A binder for this site on the Mov34/MPN/PAD-1 family protein from Comamonadaceae faces a mixed chemical problem. Exposed phenylalanines offer nonpolar surface to cover, but they lie among arginines and glutamates, which are costly to strip of water unless given a polar partner. Nothing here has been measured: all structures and outcomes come from a predictive model.

Target sequence: MRYLSEWCTPERRRLVLVGEQVRETFAKYRQTFSHSAEAGGVLLGKRRGEHLEITLATEPTIFDRRTRFRFERAAQGHAEAAQLAWLESKGTVDYVGEWHTHPQRQPAPSRIDRFEWSKLTLARPNVDLVVVIVGTESLYLEIISTQGQTCLVAFDDVSFAYKA

Starting binder, 80 residues: MSDEDSFLTAEHYGSEEALLFIIDALLDKIAEEMKKYGDDPGFRAAARAELEEILRAAEKQNTPKAKELKKEAEALLAQL

Predicted starting complex, target first:
């Protein structure tokens, strides 16, 4: 089972790349059983102009609250991981967003997700953030900001081969 | 999981209004998923635990909306 790595805005002006280690973390926490708890964490990565590379997803800690229906992240553990990545990269890897799981094959945001995401944008009003919902078979991604949100689409590599 | 570990609080969400919005959304989510998974023992156990946590959180509030949501949670719990 592999999650797609390359995502973009519908007009293809902004790329969001999801690193292999991030996708492995997402696969580790899929809600595969009827009682599986939600998982989540923060996303760390590199901003490259308008483009974004997600390089690390933090994992749930014992301080987080996880139930079948929600994931509530405590700062402990996640903030430390983000700070360490920033220091080790000399400021090139930083907080870029958040992730959590849904038990559906093809996830879509809930009104709880929308509420939580509005809090993220208010806390960081000067940057765009990426949010990821991990379904059992696919991902849902958005870029969010105080100015609005843009749902991302999978980058279609087949479209570049039509001239062969 | 004990109630002391719950993030389902007005302090965590910033207000009673925000807490009750979250509770209302959780109740809708549980109700909708019960239509599909209501006979599954694992789902039923998880839903019961969530509803019990919701009830404890709603009991700490004294507004008419909190009482309404408590009744809704009790009705769902009775189906489990």
């Amino acid at each position: 089972m592999r999650y797609l790595s390359e995502w973009c805005t519908p007009e293809r002006r902004r790329l969001v790349l999801v690193g292999e280690q991030v996708r492995e973390t997402f696969a580790k926490y899929r809600q595969t059983f009827s009682h599986s708890a939600e998982a989540g964490g923060v996303l760390l990565g590199k901003r490259r102009g308008e483009h974004l590379e997600i390089t690390l997803a933090t994992e749930p800690t014992i301080f987080d609250r996880r139930t079948r229906f929600r994931f509530e992240r405590a700062a402990q553990g996640h903030a430390e991981a983000a700070q360490l990545a920033w220091l080790e990269s000399k400021g090139t890897v930083d907080y870029v967003g958040e992730w959590h799981t849904h038990p559906q094959r093809q996830p879509a945001p809930s009104r709880i997700d929308r509420f939580e995401w509005s809090k993220l944008t208010l806390a960081r009003p000067n940057v765009d953030l990426v949010v990821v919902i991990v379904g059992t078979e696919s991902l849902y991604l958005e870029i969010i900001s105080t100015q609005g949100q843009t749902c991302l689409v999978a980058f279609d590599d087949v479209s570049f081969a039509y001239k062969a | 999981m004990s109630d002391e570990d719950s993030f389902l609080t007005a302090e965590h969400y910033g207000s009673e209004e925000a807490l009750l919005f979250i509770i209302d959304a959780l109740l809708d989510k549980i109700a909708e998923e019960m239509k599909k998974y209501g006979d599954d023992p694992g789902f039923r156990a998880a839903a019961r635990a969530e509803l019990e946590e919701i009830l404890r959180a709603a009991e700490k509030q004294n507004t008419p909306k909190a009482k309404e949501l408590k009744k809704e949670a009790e009705a769902l719990l009775a189906q489990l």

At the start, the binder's helix 1 lies across the target's R111, I112 and F115 and reaches F69. Helix 2 meets the target stretch from R65 to R70, and the N-terminal loop rests near E72. Each step changes the best design so far, called the current lead.

Step 1 is F7→A, which is expected to hurt. In the binder's N-terminal loop, the F7 ring lies against the target's R65, E72 and A74, whereas alanine only grazes E72. Binder E33 picks up contact with F69, but that apparently cannot replace the surface the ring covered. The starting design remains the lead.

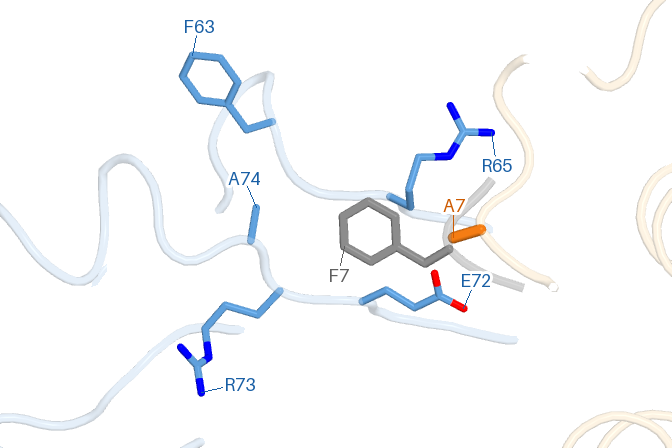
F7→A near target R65, E72 and A74, with the old side chain gray, the new one orange and target residues blue. Here and below, any dashes link polar atoms that lie close in one sampled model; a bond that most other predictions lack is treated as absent in the text.

Step 2 combines M1→K, L8→Y, H12→N and E50→V, and computed binding goes down sharply. The model cannot place this binder reliably. The three loop residues had only glancing contacts, while E50, in helix 2, hydrogen-bonds to the target's T67, lies against F69 and forms a salt bridge with R70. Valine cannot make those polar bonds, so it is a plausible cause, though not an isolated one.

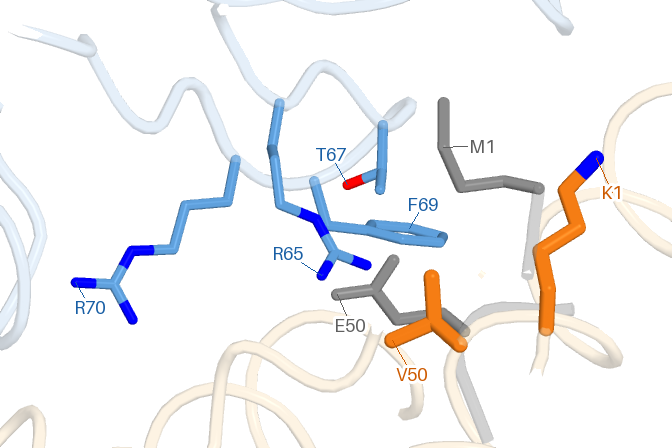
E50→V and M1→K, with target R65, T67, F69 and R70.

In step 3, E53→Q is predicted to bind much more weakly. This helix 2 glutamate pairs with the target's R65 and R70, and glutamine retains just a hydrogen bond to R70. The side chains are nearly the same shape, which suggests that negative charge is what matters between these arginines.

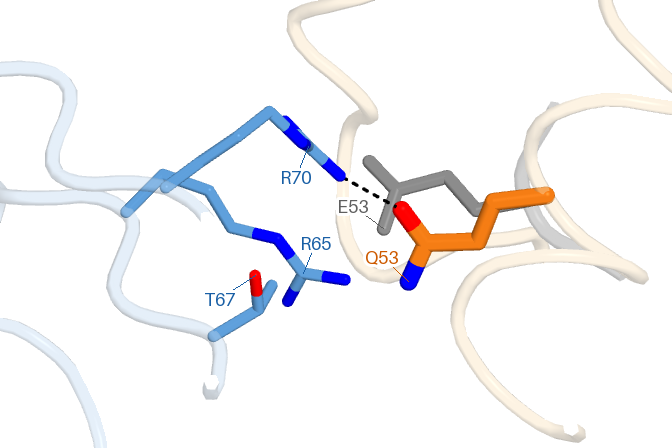
E53→Q beside target R65, T67 and R70.

Step 4, E50→R, is strongly disfavored by the calculation. The glutamate's hold on target T67, F69 and R70 is gone, the arginine finds no lasting partner, and the binder docks differently. A positive charge facing R70 would probably be repelled where the acid was attracted.

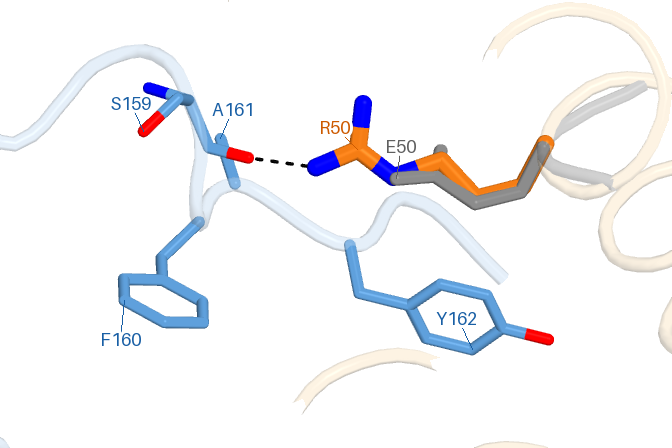
E50→R with the designs superimposed, showing target S159, F160, A161 and Y162.

Step 5 makes E33→F, a predicted gain. In helix 1, a salt bridge to the target's R68 gives way to a ring resting on R68 and P103. Elsewhere, binder Y37 now meets S34 and binder F43 meets R68. Aromatic rings pack well against proline and arginine, and the added packing may outweigh the lost charge pair. This becomes the current lead.

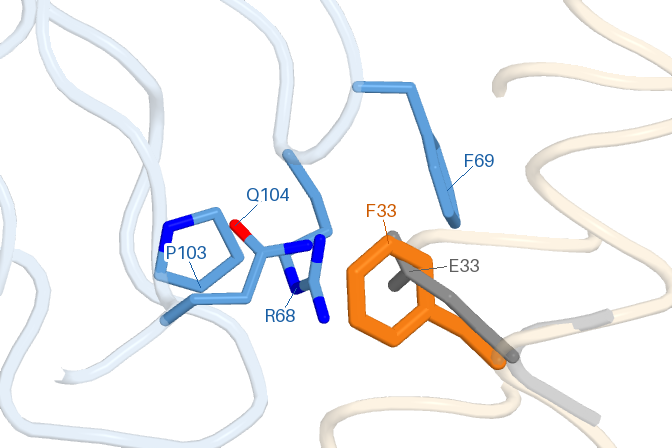
E33→F with target R68, F69, P103 and Q104.

With A46→V in step 6, computed binding drops steeply. Alanine in helix 2 sits against the target's R68, and with valine there is no dependable docked structure. The position may have little spare room, and a β-branched residue is also less suited to a helix.

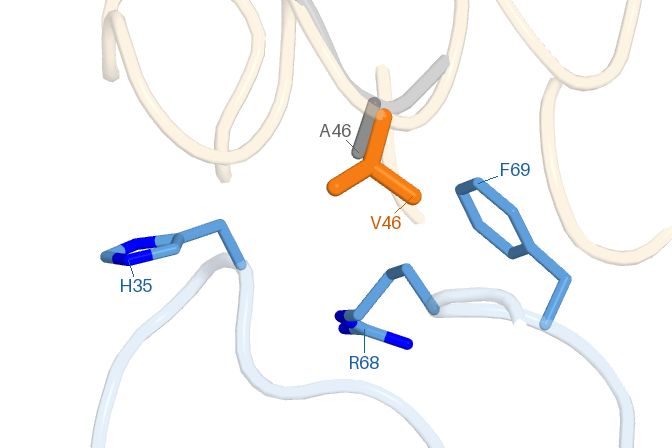
A46→V overlaid on the lead's pose, with target H35, R68 and F69.

Step 7, A18→D, is expected to help. This helix 1 residue touches the target's F115 both before and after, so the contacts do not explain the gain. An acid may suit the neighborhood of the target's positively charged K119. D18 joins F33 in the current lead.

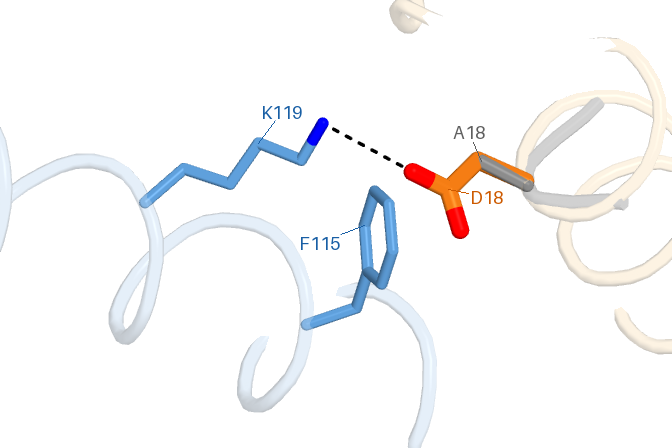
A18→D beside target F115 and K119.

Step 8 brings F7→V, D40→L, F43→T and A46→G, for a large predicted loss. No convincing complex emerges. The changes shrink the ring on target R65 and E72, remove the interhelix loop's hydrogen bond to S34, and trim the helix 2 side chains against R68 and F69. Any of these could contribute.

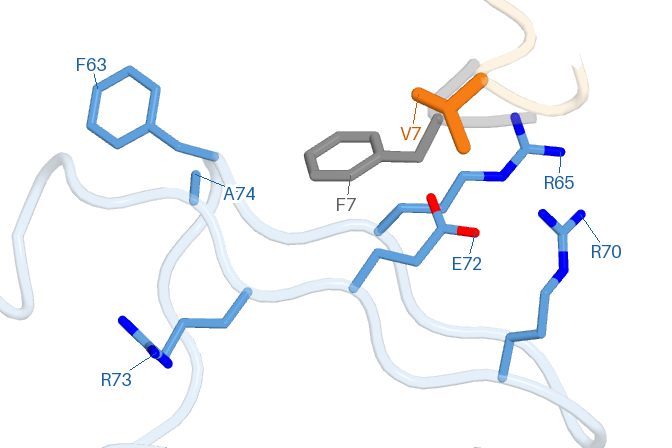
F7→V with target F63, R65, R70, E72, R73 and A74.

In step 9, D18→M is predicted to bind far more weakly. The binder shifts, and residue 18 leaves the target's F115 to brush the target's F33. Binder H12 loses its hydrogen bond to E72, L26 leaves F69, and the binder's own F33 leaves R68. Sitting beside an aromatic ring evidently does not make this a place for a long nonpolar side chain.

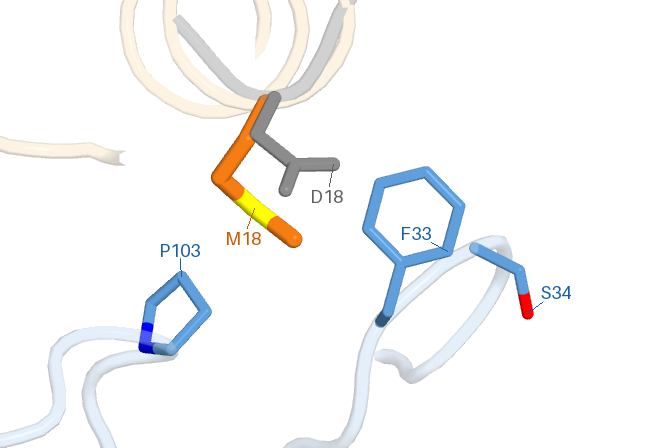
D18→M with the designs superimposed, showing target F33, S34 and P103.

Step 10, G42→K, leaves computed binding essentially unchanged. In helix 2, lysine lies against the target's H35, which glycine hardly reached, and binder F43 gains contact with S34. Extra contact does not always improve a prediction, perhaps because ordering a flexible side chain has a cost. The lead keeps G42.

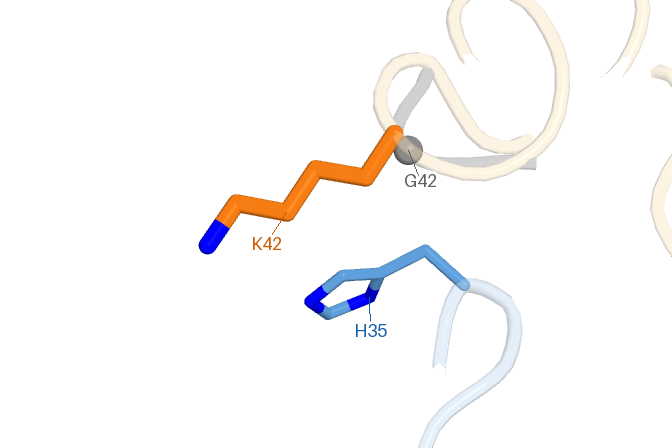
G42→K next to target H35.

Step 11 joins E17→G, A46→V, A47→I and R48→K, and is heavily disfavored by the calculation. The binder's position becomes uncertain. E17 in helix 1 and R48 in helix 2 had no stable target contacts, while A46 and A47 sat against R68 and F69. A46→V was damaging alone and could account for this, so little is learned about the others.

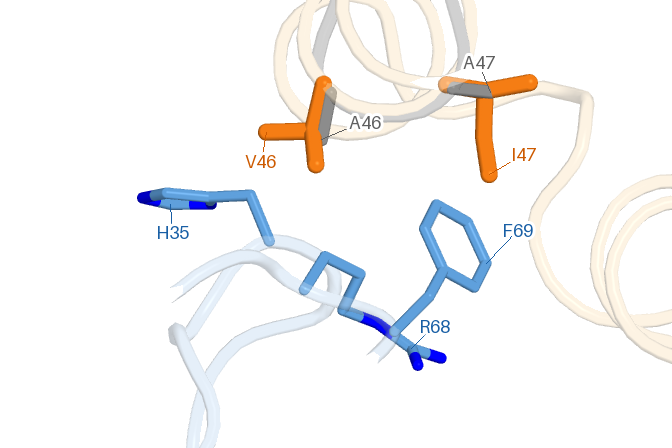
A46→V and A47→I overlaid on the lead's pose, with target H35, R68 and F69.

Step 12 is A46→M, a large predicted loss. Residue 46 leaves the target's R68 and lands on R111, I112 and F115, because the whole binder sits differently. Methionine is unbranched and comfortable in helices, so together with valine it points to size as the likely problem.

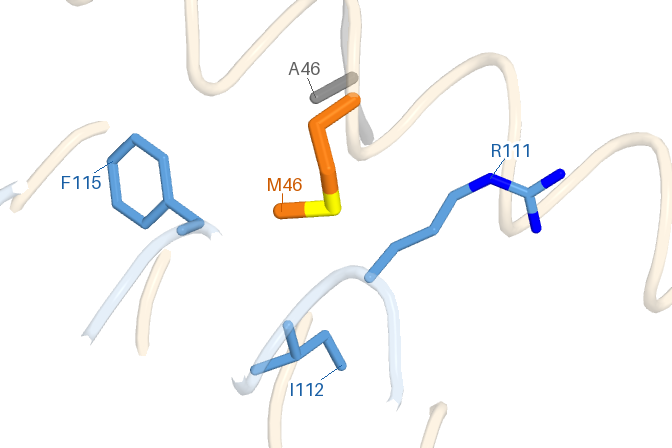
A46→M with the designs superimposed, showing target R111, I112 and F115.

Step 13 makes F7→R, K29→W, D40→Q and E53→D, which together are expected to hurt badly. The model settles on no trustworthy arrangement. In the lead, K29 of helix 1 pairs with the target's E38, hydrogen-bonds to the F69 backbone and lies along its ring; tryptophan cannot supply that charge. The other changes put a cation near R65, neutralize the partner of S34 and shorten the acid reaching R65 and R70. Their effects cannot be separated.

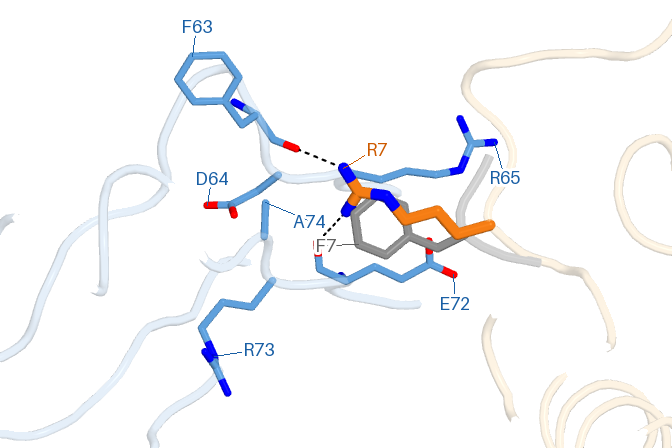
F7→R with target F63, D64, R65, E72, R73 and A74.

For D18→S, F21→L, K29→M and Y37→F in step 14, computed binding falls a long way. Along helix 1, serine still touches the target's F115, but leucine gives up the ring's contact with R111 and F115. Methionine stays on F69 without lysine's bonds to E38 and the backbone, and F37 leaves S34, only skimming R68. The binder's H12, L26 and F33 also let go of E72, F69 and R68, respectively. The damage is spread too widely to assign.

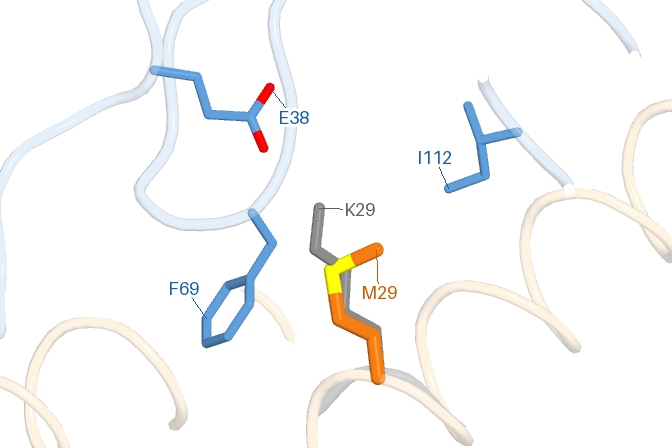
K29→M with target E38, F69 and I112.

Step 15 combines L8→E, F33→Y, G42→Q and E50→Q, and the variant is predicted to bind much more weakly. It has no well-defined placement. L8 had rested on the target's R70, binder F33 on R68, F69 and P103, and G42 near H35. Neutralizing E50 removes its charge pairing with R70, a reasonable suspect given step 4, but unproven here.

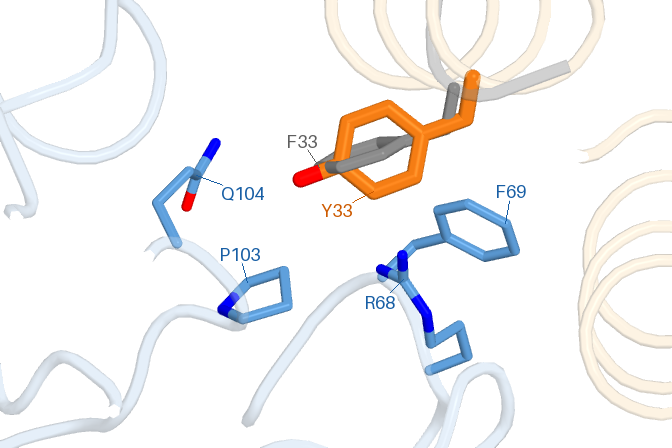
F33→Y overlaid on the lead's pose, with target R68, F69, P103 and Q104.

Step 16 brings H12→Y, F33→E, Y37→L and G42→K, and is favored by the calculation. In the N-terminal loop, tyrosine trades histidine's hydrogen bond to target E72 for packing on E72 and a hydrogen bond to the R73 backbone. E33 gives up P103 but restores the R68 salt bridge while touching F69. L37 keeps contact with S34, and K42 reaches H35. Binder Y13 gains packing on E72 and F43 on S34, while A46 loses R68.

Alone, K42 made no clear difference, and F33 was earlier preferred to glutamate. That suggests a role for Y12 or L37, or for the combination, but none is isolated. All four changes enter the current lead.

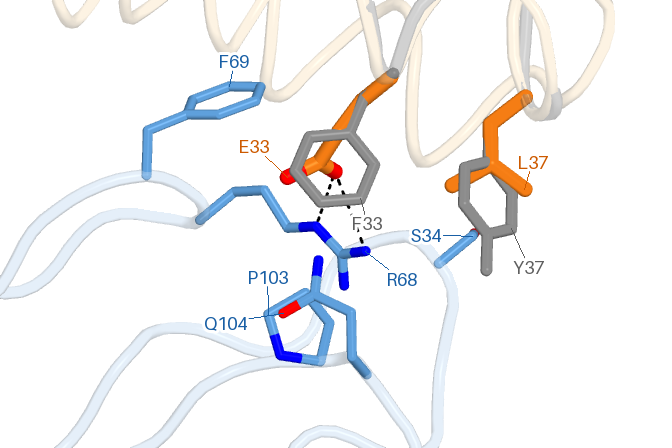
F33→E and Y37→L with target S34, R68, F69, P103 and Q104.

Step 17 applies D18→A, I30→M, E33→Q and E50→Y, a large predicted loss. No reliable complex is modelled. In the lead, D18 now forms a salt bridge with the target's K119, as E33 does with R68 and E50 with R70. All these acids are removed, and I30's helix 1 contact with F69 is altered too. Lost charge pairing is a likely explanation, though no one change can be blamed.

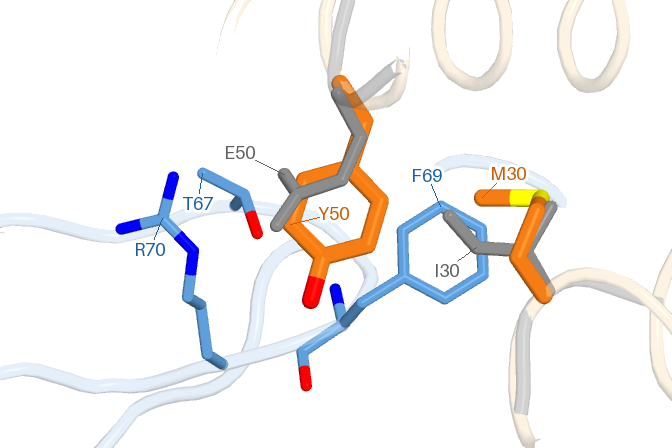
E50→Y and I30→M overlaid on the lead's pose, with target T67, F69 and R70.

Step 18 makes F7→E, L26→H, A47→L and E50→F, and computed binding goes down severely. The docking is again unresolved. Polar side chains replace F7, on target R65, E72 and A74, and helix 1's L26, on F69, R70 and I112. A47 grows beside F69, and R70 loses its partner at position 50. Each is a possible cause.

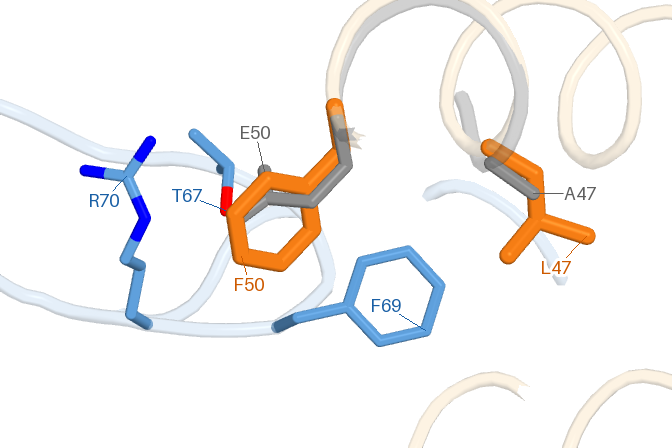
E50→F and A47→L overlaid on the lead's pose, with target T67, F69 and R70.

The best design is the lead from step 16, which differs from the start by H12→Y, A18→D, Y37→L and G42→K. It is predicted to bind far more tightly than the starting binder, with a confidently modelled interface.

Final sequence: MSDEDSFLTAEYYGSEEDLLFIIDALLDKIAEEMKKLGDDPKFRAAARAELEEILRAAEKQNTPKAKELKKEAEALLAQL

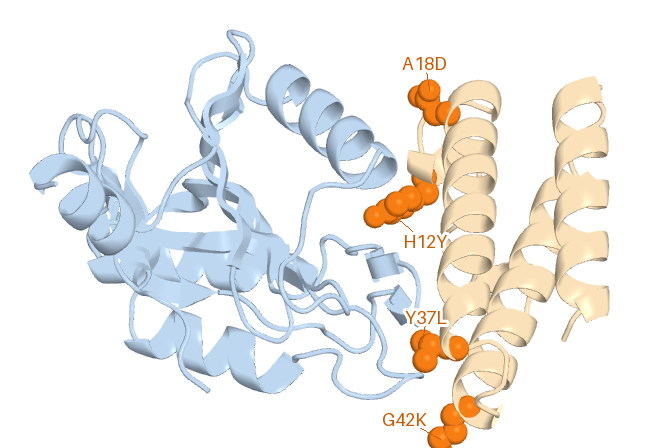
The whole final complex, with the target pale blue, the binder pale orange and side chains that differ from the start as orange spheres.

The predictions favor a binder that answers this target's positive charges with acids. The clearest cases are binder E53, between R65 and R70, and E50, at T67 and R70. Aspartate is preferred to alanine or methionine at position 18, beside F115 and K119. D24 and D28 pair with R111, though neither was varied, and K29 supplies the opposite charge for E38, though it was changed only in combinations.

Nonpolar side chains carry the rest of the modelled interface. Binder F21, I22, A25 and L26 cover the helix bearing R111, I112 and F115, while L26, I30, F43 and A47 surround F69. Position 7 favors phenylalanine over alanine against R65, E72 and A74, and the best design adds Y12 beside E72. Position 33 can meet R68 with either a ring or an acid, depending on its neighbors. The calculation argues against enlarging A46, neutralizing E53, reversing the charge of E50, putting methionine at 18 or stripping the ring from F7.